Q: A histidine sits on a strand of the target, a dissimilatory sulphite reductase D domain-containing protein from Desulfobacterales. What surrounds it?

A: Aromatic residues lie beside it, and a nearby helix carries arginines and a lysine. All structures and binding effects here are computed estimates, not measurements.

Q: The target sequence is: MNEIQNKILSVMNDSSLKGKKRLSPIDLGKKLDLAQRELRYEVKSLINQQKLAYWHSGSGTYLMLIKDYNSLNKIEESNG

The starting design, an 82-residue minibinder, is: NRLLRRLRRIIAREVRRRAGSSLSNLQKHTLIGFAVTVAEDPEEAGSFTEEDFRNNFGPKARLARRIYRRVLRRIRRVRRQQ

Here is the predicted structure of the unmutated complex.
């Protein structure tokens, strides 16, 4: 895993600890000073490694840590 | 961007309709994400390989790729009508 991927996960982990588990690719790119195409290349690698997931809502598409997705999905099932 | 918002809704609807229960919720999110990437940047249409589909969809990789291609064709049609 390269340095950019480590930075992506670090930003996602820091955000998650503060309660914001979903970040848009635009916000993430701004935080890392990366163009969207460069970000997407690294995000694809992290998704293939099962460290990140896309999360789609009616308002947009977001990224989240796979561990947070699993936790959120269990909560939704419990409330269902 | 209103066009992108419309495209995201179409993508989500088509993926959910075509996948039904054959893909998990996580797999549907992944497939929607792949298609939205292309909707936002059409030059990314070839950036998702067979290996990417195998890694994310396992035995459902062929189904997922077929849905992806049909959804991309729908996106292109919608863009031409705008």

Every edit is to the binder, made on the running best. Round one is Glu44Asp, at a loop residue that forms a salt bridge with target Arg37. How does predicted affinity change?

A: It falls. Aspartate keeps the bridge, but its shorter reach may make the pairing less comfortable. The starting design remains the running best.

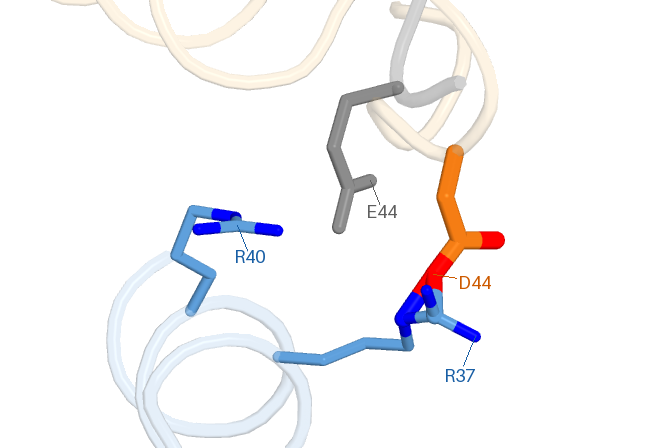
Glu44Asp near target Arg37 and Arg40, with the old side chain gray, the new one orange and target residues blue. Throughout, dashed lines are the polar contacts of just the one model drawn; the text goes by what most predictions agree on, which may be fewer bonds.

Q: Leu26, in the second helix, rests against target Ile66 and Tyr69, and its backbone hydrogen-bonds to Tyr69. True or false: Leu26Met would outperform the running best.

A: False, it is predicted to underperform badly. Methionine keeps the same contacts, so they don't explain the loss. Perhaps branched leucine fits this hydrophobic patch better than a flexible chain does.

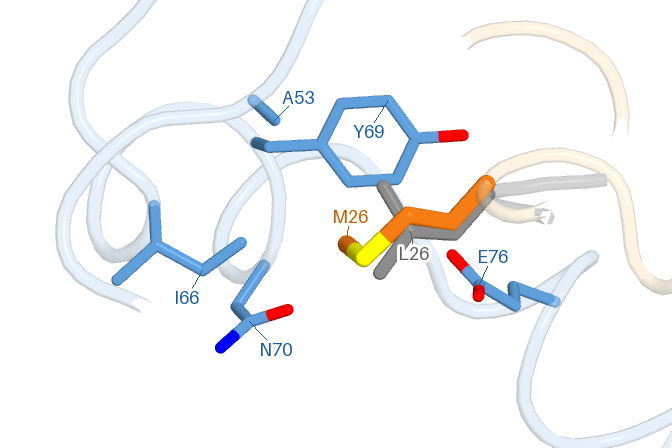
Leu26Met with target Ile66 and Tyr69.

Q: Asn56, in the third helix, hydrogen-bonds to target Asn48. Should Asn56Ser be considered a gain-of-binding variant?

A: No, the predicted effect is about neutral, and the edit is not kept. Serine appears able to supply the same bond, while binder Asn55 comes to lie against Asn48.

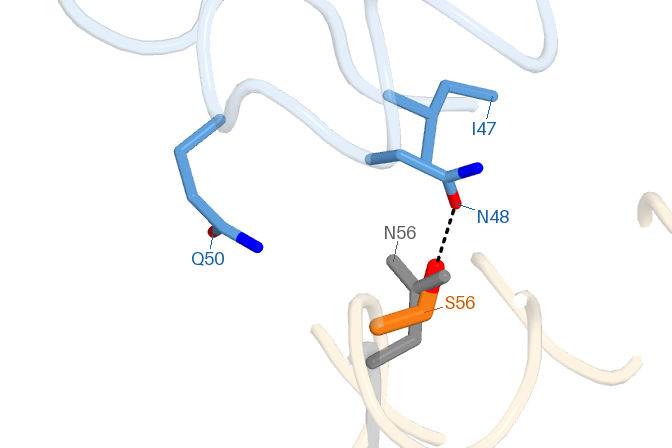
Asn56Ser with target Ile47, Asn48 and Gln50.

Q: Next come Ile32Pro and Glu43Asp together. Ile32, in the second helix, touches target His56, and loop residue Glu43 pairs with target Arg37. How does this variant bind compared with the running best?

A: Far more weakly, by prediction, and with no reliable placement on the target. Proline could disrupt the helix, though the two edits cannot be judged separately.

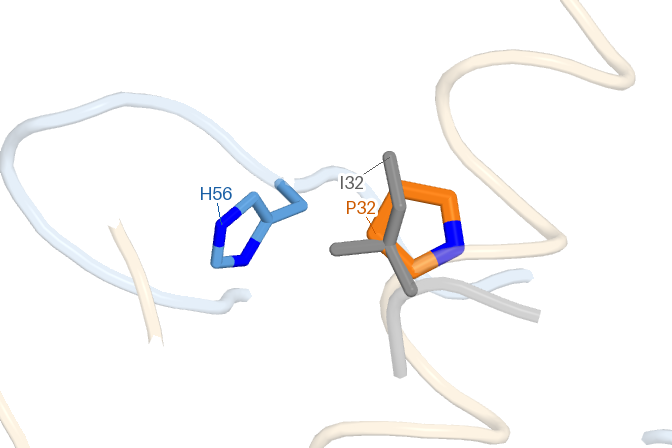
Ile32Pro beside target His56.

Q: Gly33, also in the second helix, only grazes target Tyr54. Following Gly33Leu, how does the binder compare with the running best?

A: It is expected to bind much worse, and its bound position becomes uncertain. The helix probably passes too close to the target here to admit leucine.

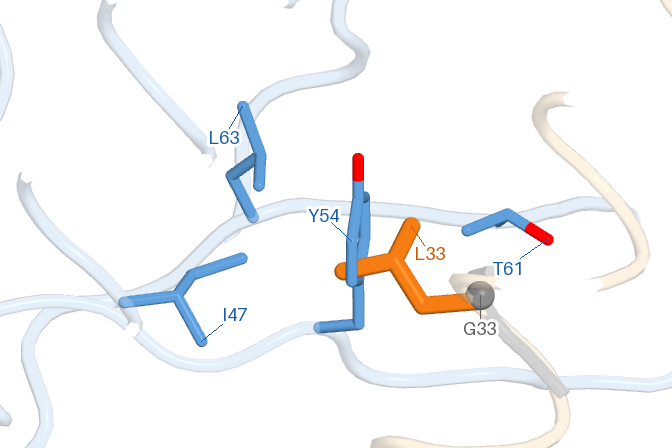
Gly33Leu laid onto the earlier design's pose, with target Ile47, Tyr54, Thr61 and Leu63.

Q: Glu40, in the second helix, forms a salt bridge with target Arg40, as Glu44 does with Arg37. Describe the change in predicted affinity from Glu40Leu plus Glu44Arg.

A: It falls steeply, and no convincing complex emerges. Removing two acids and adding a positive charge opposite arginines plausibly causes repulsion, but each edit's share is unknown.

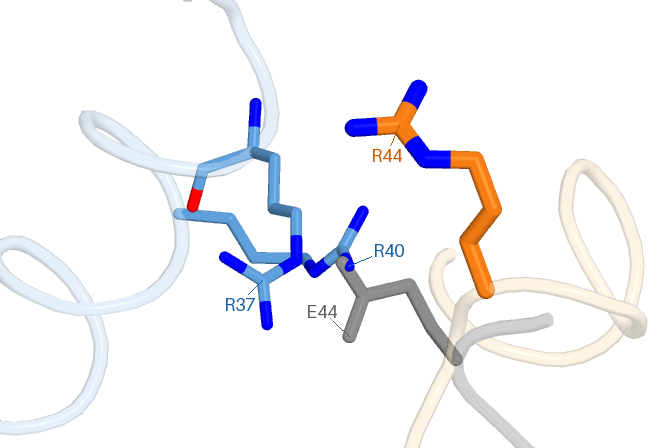
Glu44Arg with target Arg37 and Arg40.

Q: His29, in the second helix, contacts target Tyr54, Trp55, His56 and Tyr69, and hydrogen-bonds to the backbone of His56. True or false: His29Val would beat the running best.

A: False, it is predicted to underperform. Valine touches Tyr54 and His56 and bonds to His56 through its own backbone, but misses Trp55 and Tyr69. Binder Glu40 also loses its salt bridge. Histidine's polar ring likely provides reach and side-chain bonding that valine cannot.

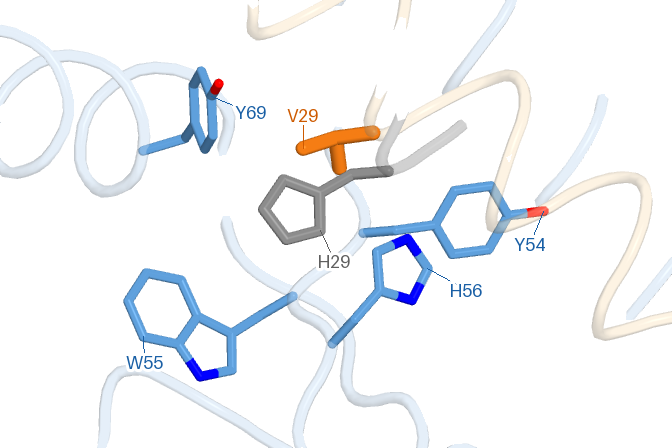
His29Val with target Tyr54, Trp55, His56 and Tyr69.

Q: Ile32Tyr replaces the isoleucine lying against target His56. Is this a gain-of-binding variant?

A: No, it loses a great deal of predicted binding. Tyrosine still meets His56, so the contacts give no clear cause, although its bulk may hinder a close approach.

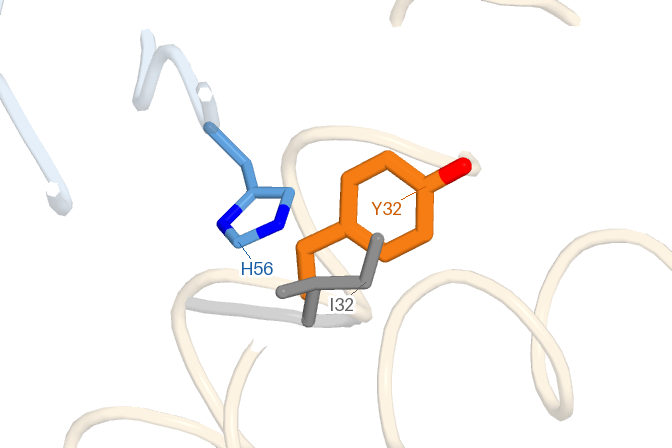
Ile32Tyr beside target His56.

Q: Loop residue Asp41 makes salt bridges with target Arg37 and Arg40. Describe how Asp41Tyr binds compared with the running best.

A: It is predicted to bind more tightly, and becomes the running best. Tyr41 and binder Glu44 now both lie against Arg40, while the salt bridges from binder positions 40, 41, 43 and 44 disappear. An aromatic ring can pair favorably with arginine's flat, charged end, which may be worth more than solvent-exposed ion pairs.

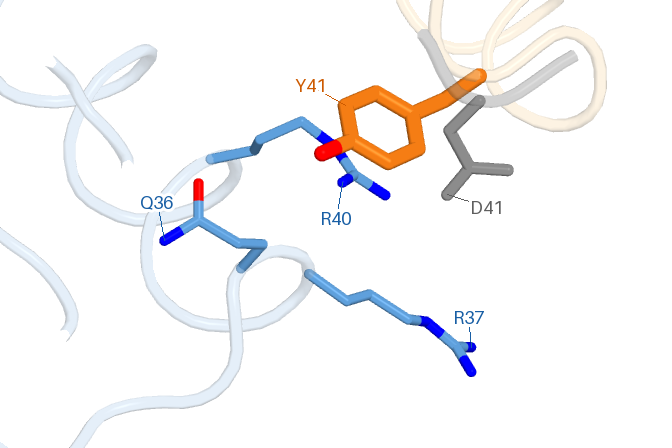
Asp41Tyr with target Gln36, Arg37 and Arg40.

Q: Arg16, in the first helix, just brushes target His56, and binder Asn56 bonds to target Asn48. Following Arg16Ala and Asn56Leu, how does the binder compare?

A: It binds better in the prediction, and both edits join Tyr41 in the running best. Ala16 has no lasting target contact. Leu56 nestles against Ile47 and Asn48, while binder Asn55 hydrogen-bonds to Asn48's side chain and backbone. Covering hydrophobic Ile47 could explain the gain, but neither edit is tested alone.

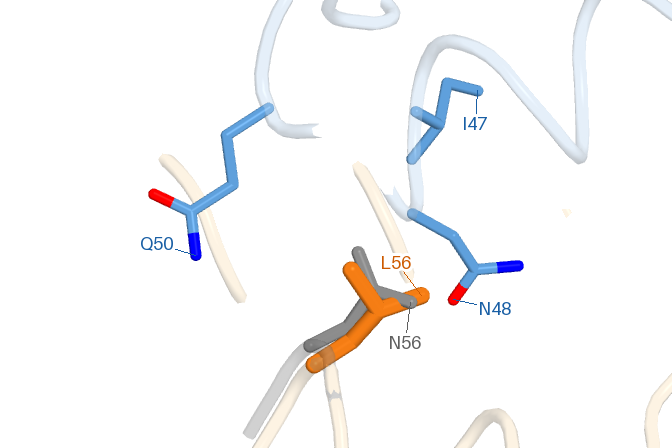
Asn56Leu with target Ile47, Asn48 and Gln50.

Q: Asn55Arg changes the third-helix residue making those bonds to target Asn48. What happens to predicted affinity?

A: It falls. Arginine leans on Asn48 without the hydrogen bonds, and binder Asp52 stops packing against target Lys44. The short amide seems better matched to its partner.

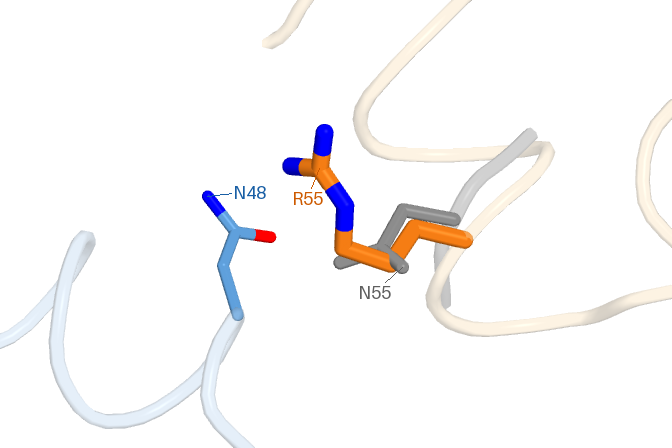
Asn55Arg beside target Asn48.

Q: Asp52, in the third helix, packs and forms a salt bridge with target Lys44, and hydrogen-bonds to Asn48. True or false: Asp52Gly would outperform the running best.

A: False, it is expected to do far worse. Glycine scarcely reaches Asn48 and the binder shifts, costing Glu44 its packing on target Arg40 and Asn55 a bond to Asn48. Aspartate probably anchors this region, and glycine may also loosen the helix.

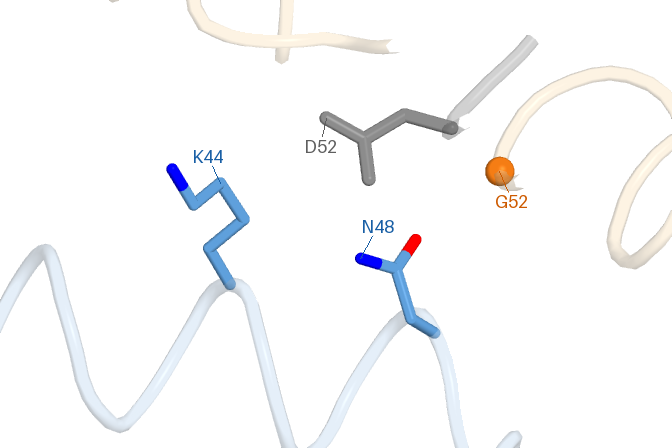
Asp52Gly with target Lys44 and Asn48.

Q: In the running best, Gly33's backbone hydrogen-bonds to target His56. Should Gly33Tyr count as gaining binding?

A: No, predicted binding drops sharply. Tyrosine reaches target Ile47 and Tyr54, and binder Ala12 meets His56, but the backbone bond goes, as does Asp52's packing on Lys44. As with leucine, a large side chain likely obstructs the close fit.

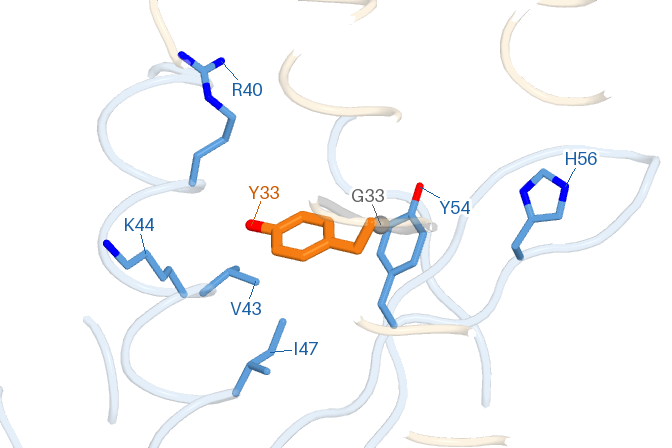
Gly33Tyr with target Ile47, Tyr54 and His56.

Q: His29 now touches target Trp55, His56 and Tyr69, and both it and Gly33 hydrogen-bond to His56. How does His29Asn with Gly33His bind relative to the running best?

A: Much more weakly, as modelled. Asn29 bonds to Tyr69, His33 rests on Tyr54, and binder Glu43 regains its bridge to Arg37. Neither edited residue holds His56, a likely cost that cannot be assigned to one edit.

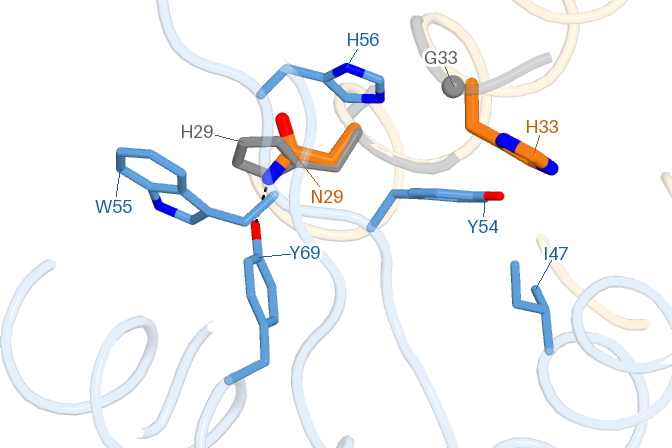
His29Asn and Gly33His with target Tyr54, Trp55, His56 and Tyr69.

Q: Leu26 sits against target Ile66 and Tyr69, and Leu56 against Ile47 and Asn48. Following Leu26Arg and Leu56Met, how does the binder compare?

A: It is predicted to bind far worse, with no dependable docking position. A charge on the hydrophobic patch is a plausible cause, though methionine may contribute.

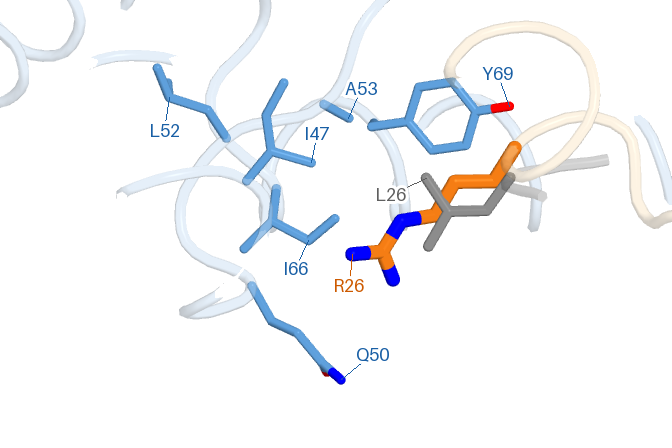
Leu26Arg with target Ile66 and Tyr69.

Q: Glu44 now packs and forms a salt bridge with target Arg40, while Leu56 covers Ile47. Describe the change in predicted affinity from Glu44Gln with Leu56Trp.

A: It falls heavily, leaving the binder's placement unresolved. Glutamine removes a charge and tryptophan may crowd the target helix, so either or both could be responsible.

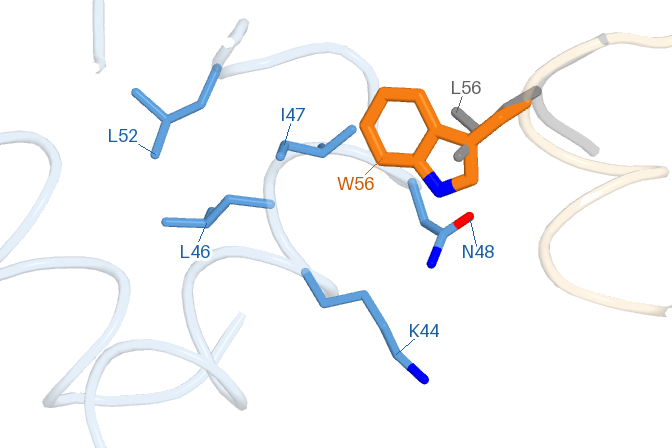
Leu56Trp laid onto the earlier design's pose, with target Lys44, Ile47 and Asn48.

Q: Tyr41 lies against target Arg40. True or false: Tyr41Gln would outperform the running best.

A: False, it is predicted to underperform. Glutamine hardly contacts Arg40, which suggests that tyrosine's advantage comes from its ring and not simply from removing aspartate.

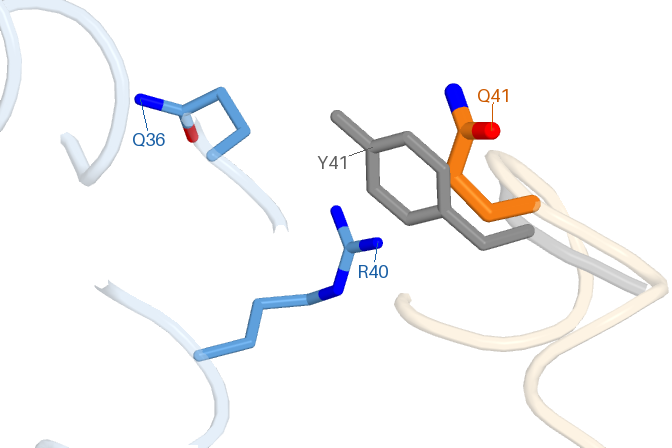
Tyr41Gln with target Gln36 and Arg40.

Q: Ile32 still touches target His56. Should Ile32Gly be considered a gain-of-binding variant?

A: Yes, it gains predicted binding and is kept. Glycine only skims His56, but binder Arg8, in the first helix, now packs against His56 and Gly58 and bonds to His56 through its backbone. Binder Leu56 loses contact with Asn48. Removing bulk may let the first helix close in, consistent with tyrosine's poor showing here.

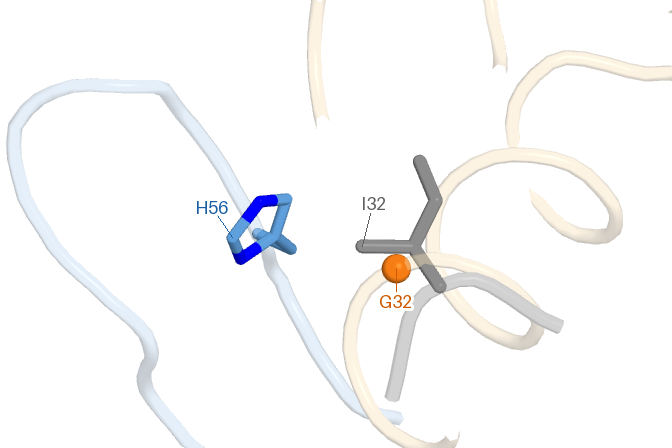
Ile32Gly beside target His56.

Q: Which design is best overall?

A: The one carrying Arg16Ala, Ile32Gly, Asp41Tyr and Asn56Leu. It is predicted to bind far better than the start, with a confidently modelled interface.

Its sequence is: NRLLRRLRRIIAREVARRAGSSLSNLQKHTLGGFAVTVAEYPEEAGSFTEEDFRNLFGPKARLARRIYRRVLRRIRRVRRQQ

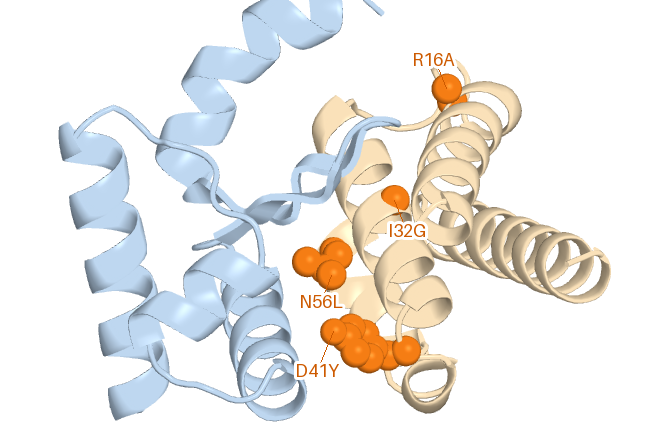
The final complex, with the target pale blue, the binder pale orange and side chains that differ from the start as orange spheres.

Q: What does this target want from a binder?

A: Around target His56, the predictions favor a close approach, with glycine at binder positions 32 and 33 and histidine at 29 to reach Trp55, Tyr69 and the His56 backbone. Binder Arg8, Arg9, Ile11 and Ala12 line the stretch from His56 to Gly60, while Phe34 and Thr37 meet Tyr54, and Val36 meets His56 and Thr61, though none of these is varied. Target Ile66 and Tyr69 favor leucine at 26.

Along the target's basic helix, the predictions favor an aromatic ring at 41 and glutamate at 44 facing Arg40, aspartate at 52 for Lys44 and Asn48, and asparagine at 55 for Asn48. Leucine at 56 appears to suit Ile47, although its benefit is inseparable from Arg16Ala.

They argue against bulk at 32 or 33, methionine at 26, and stripping the polar side chains from 29 or 52. Proline within the second helix and added positive charge near the target's arginines also look risky, on evidence from paired edits only. Extra salt bridges do not by themselves mean better predicted binding.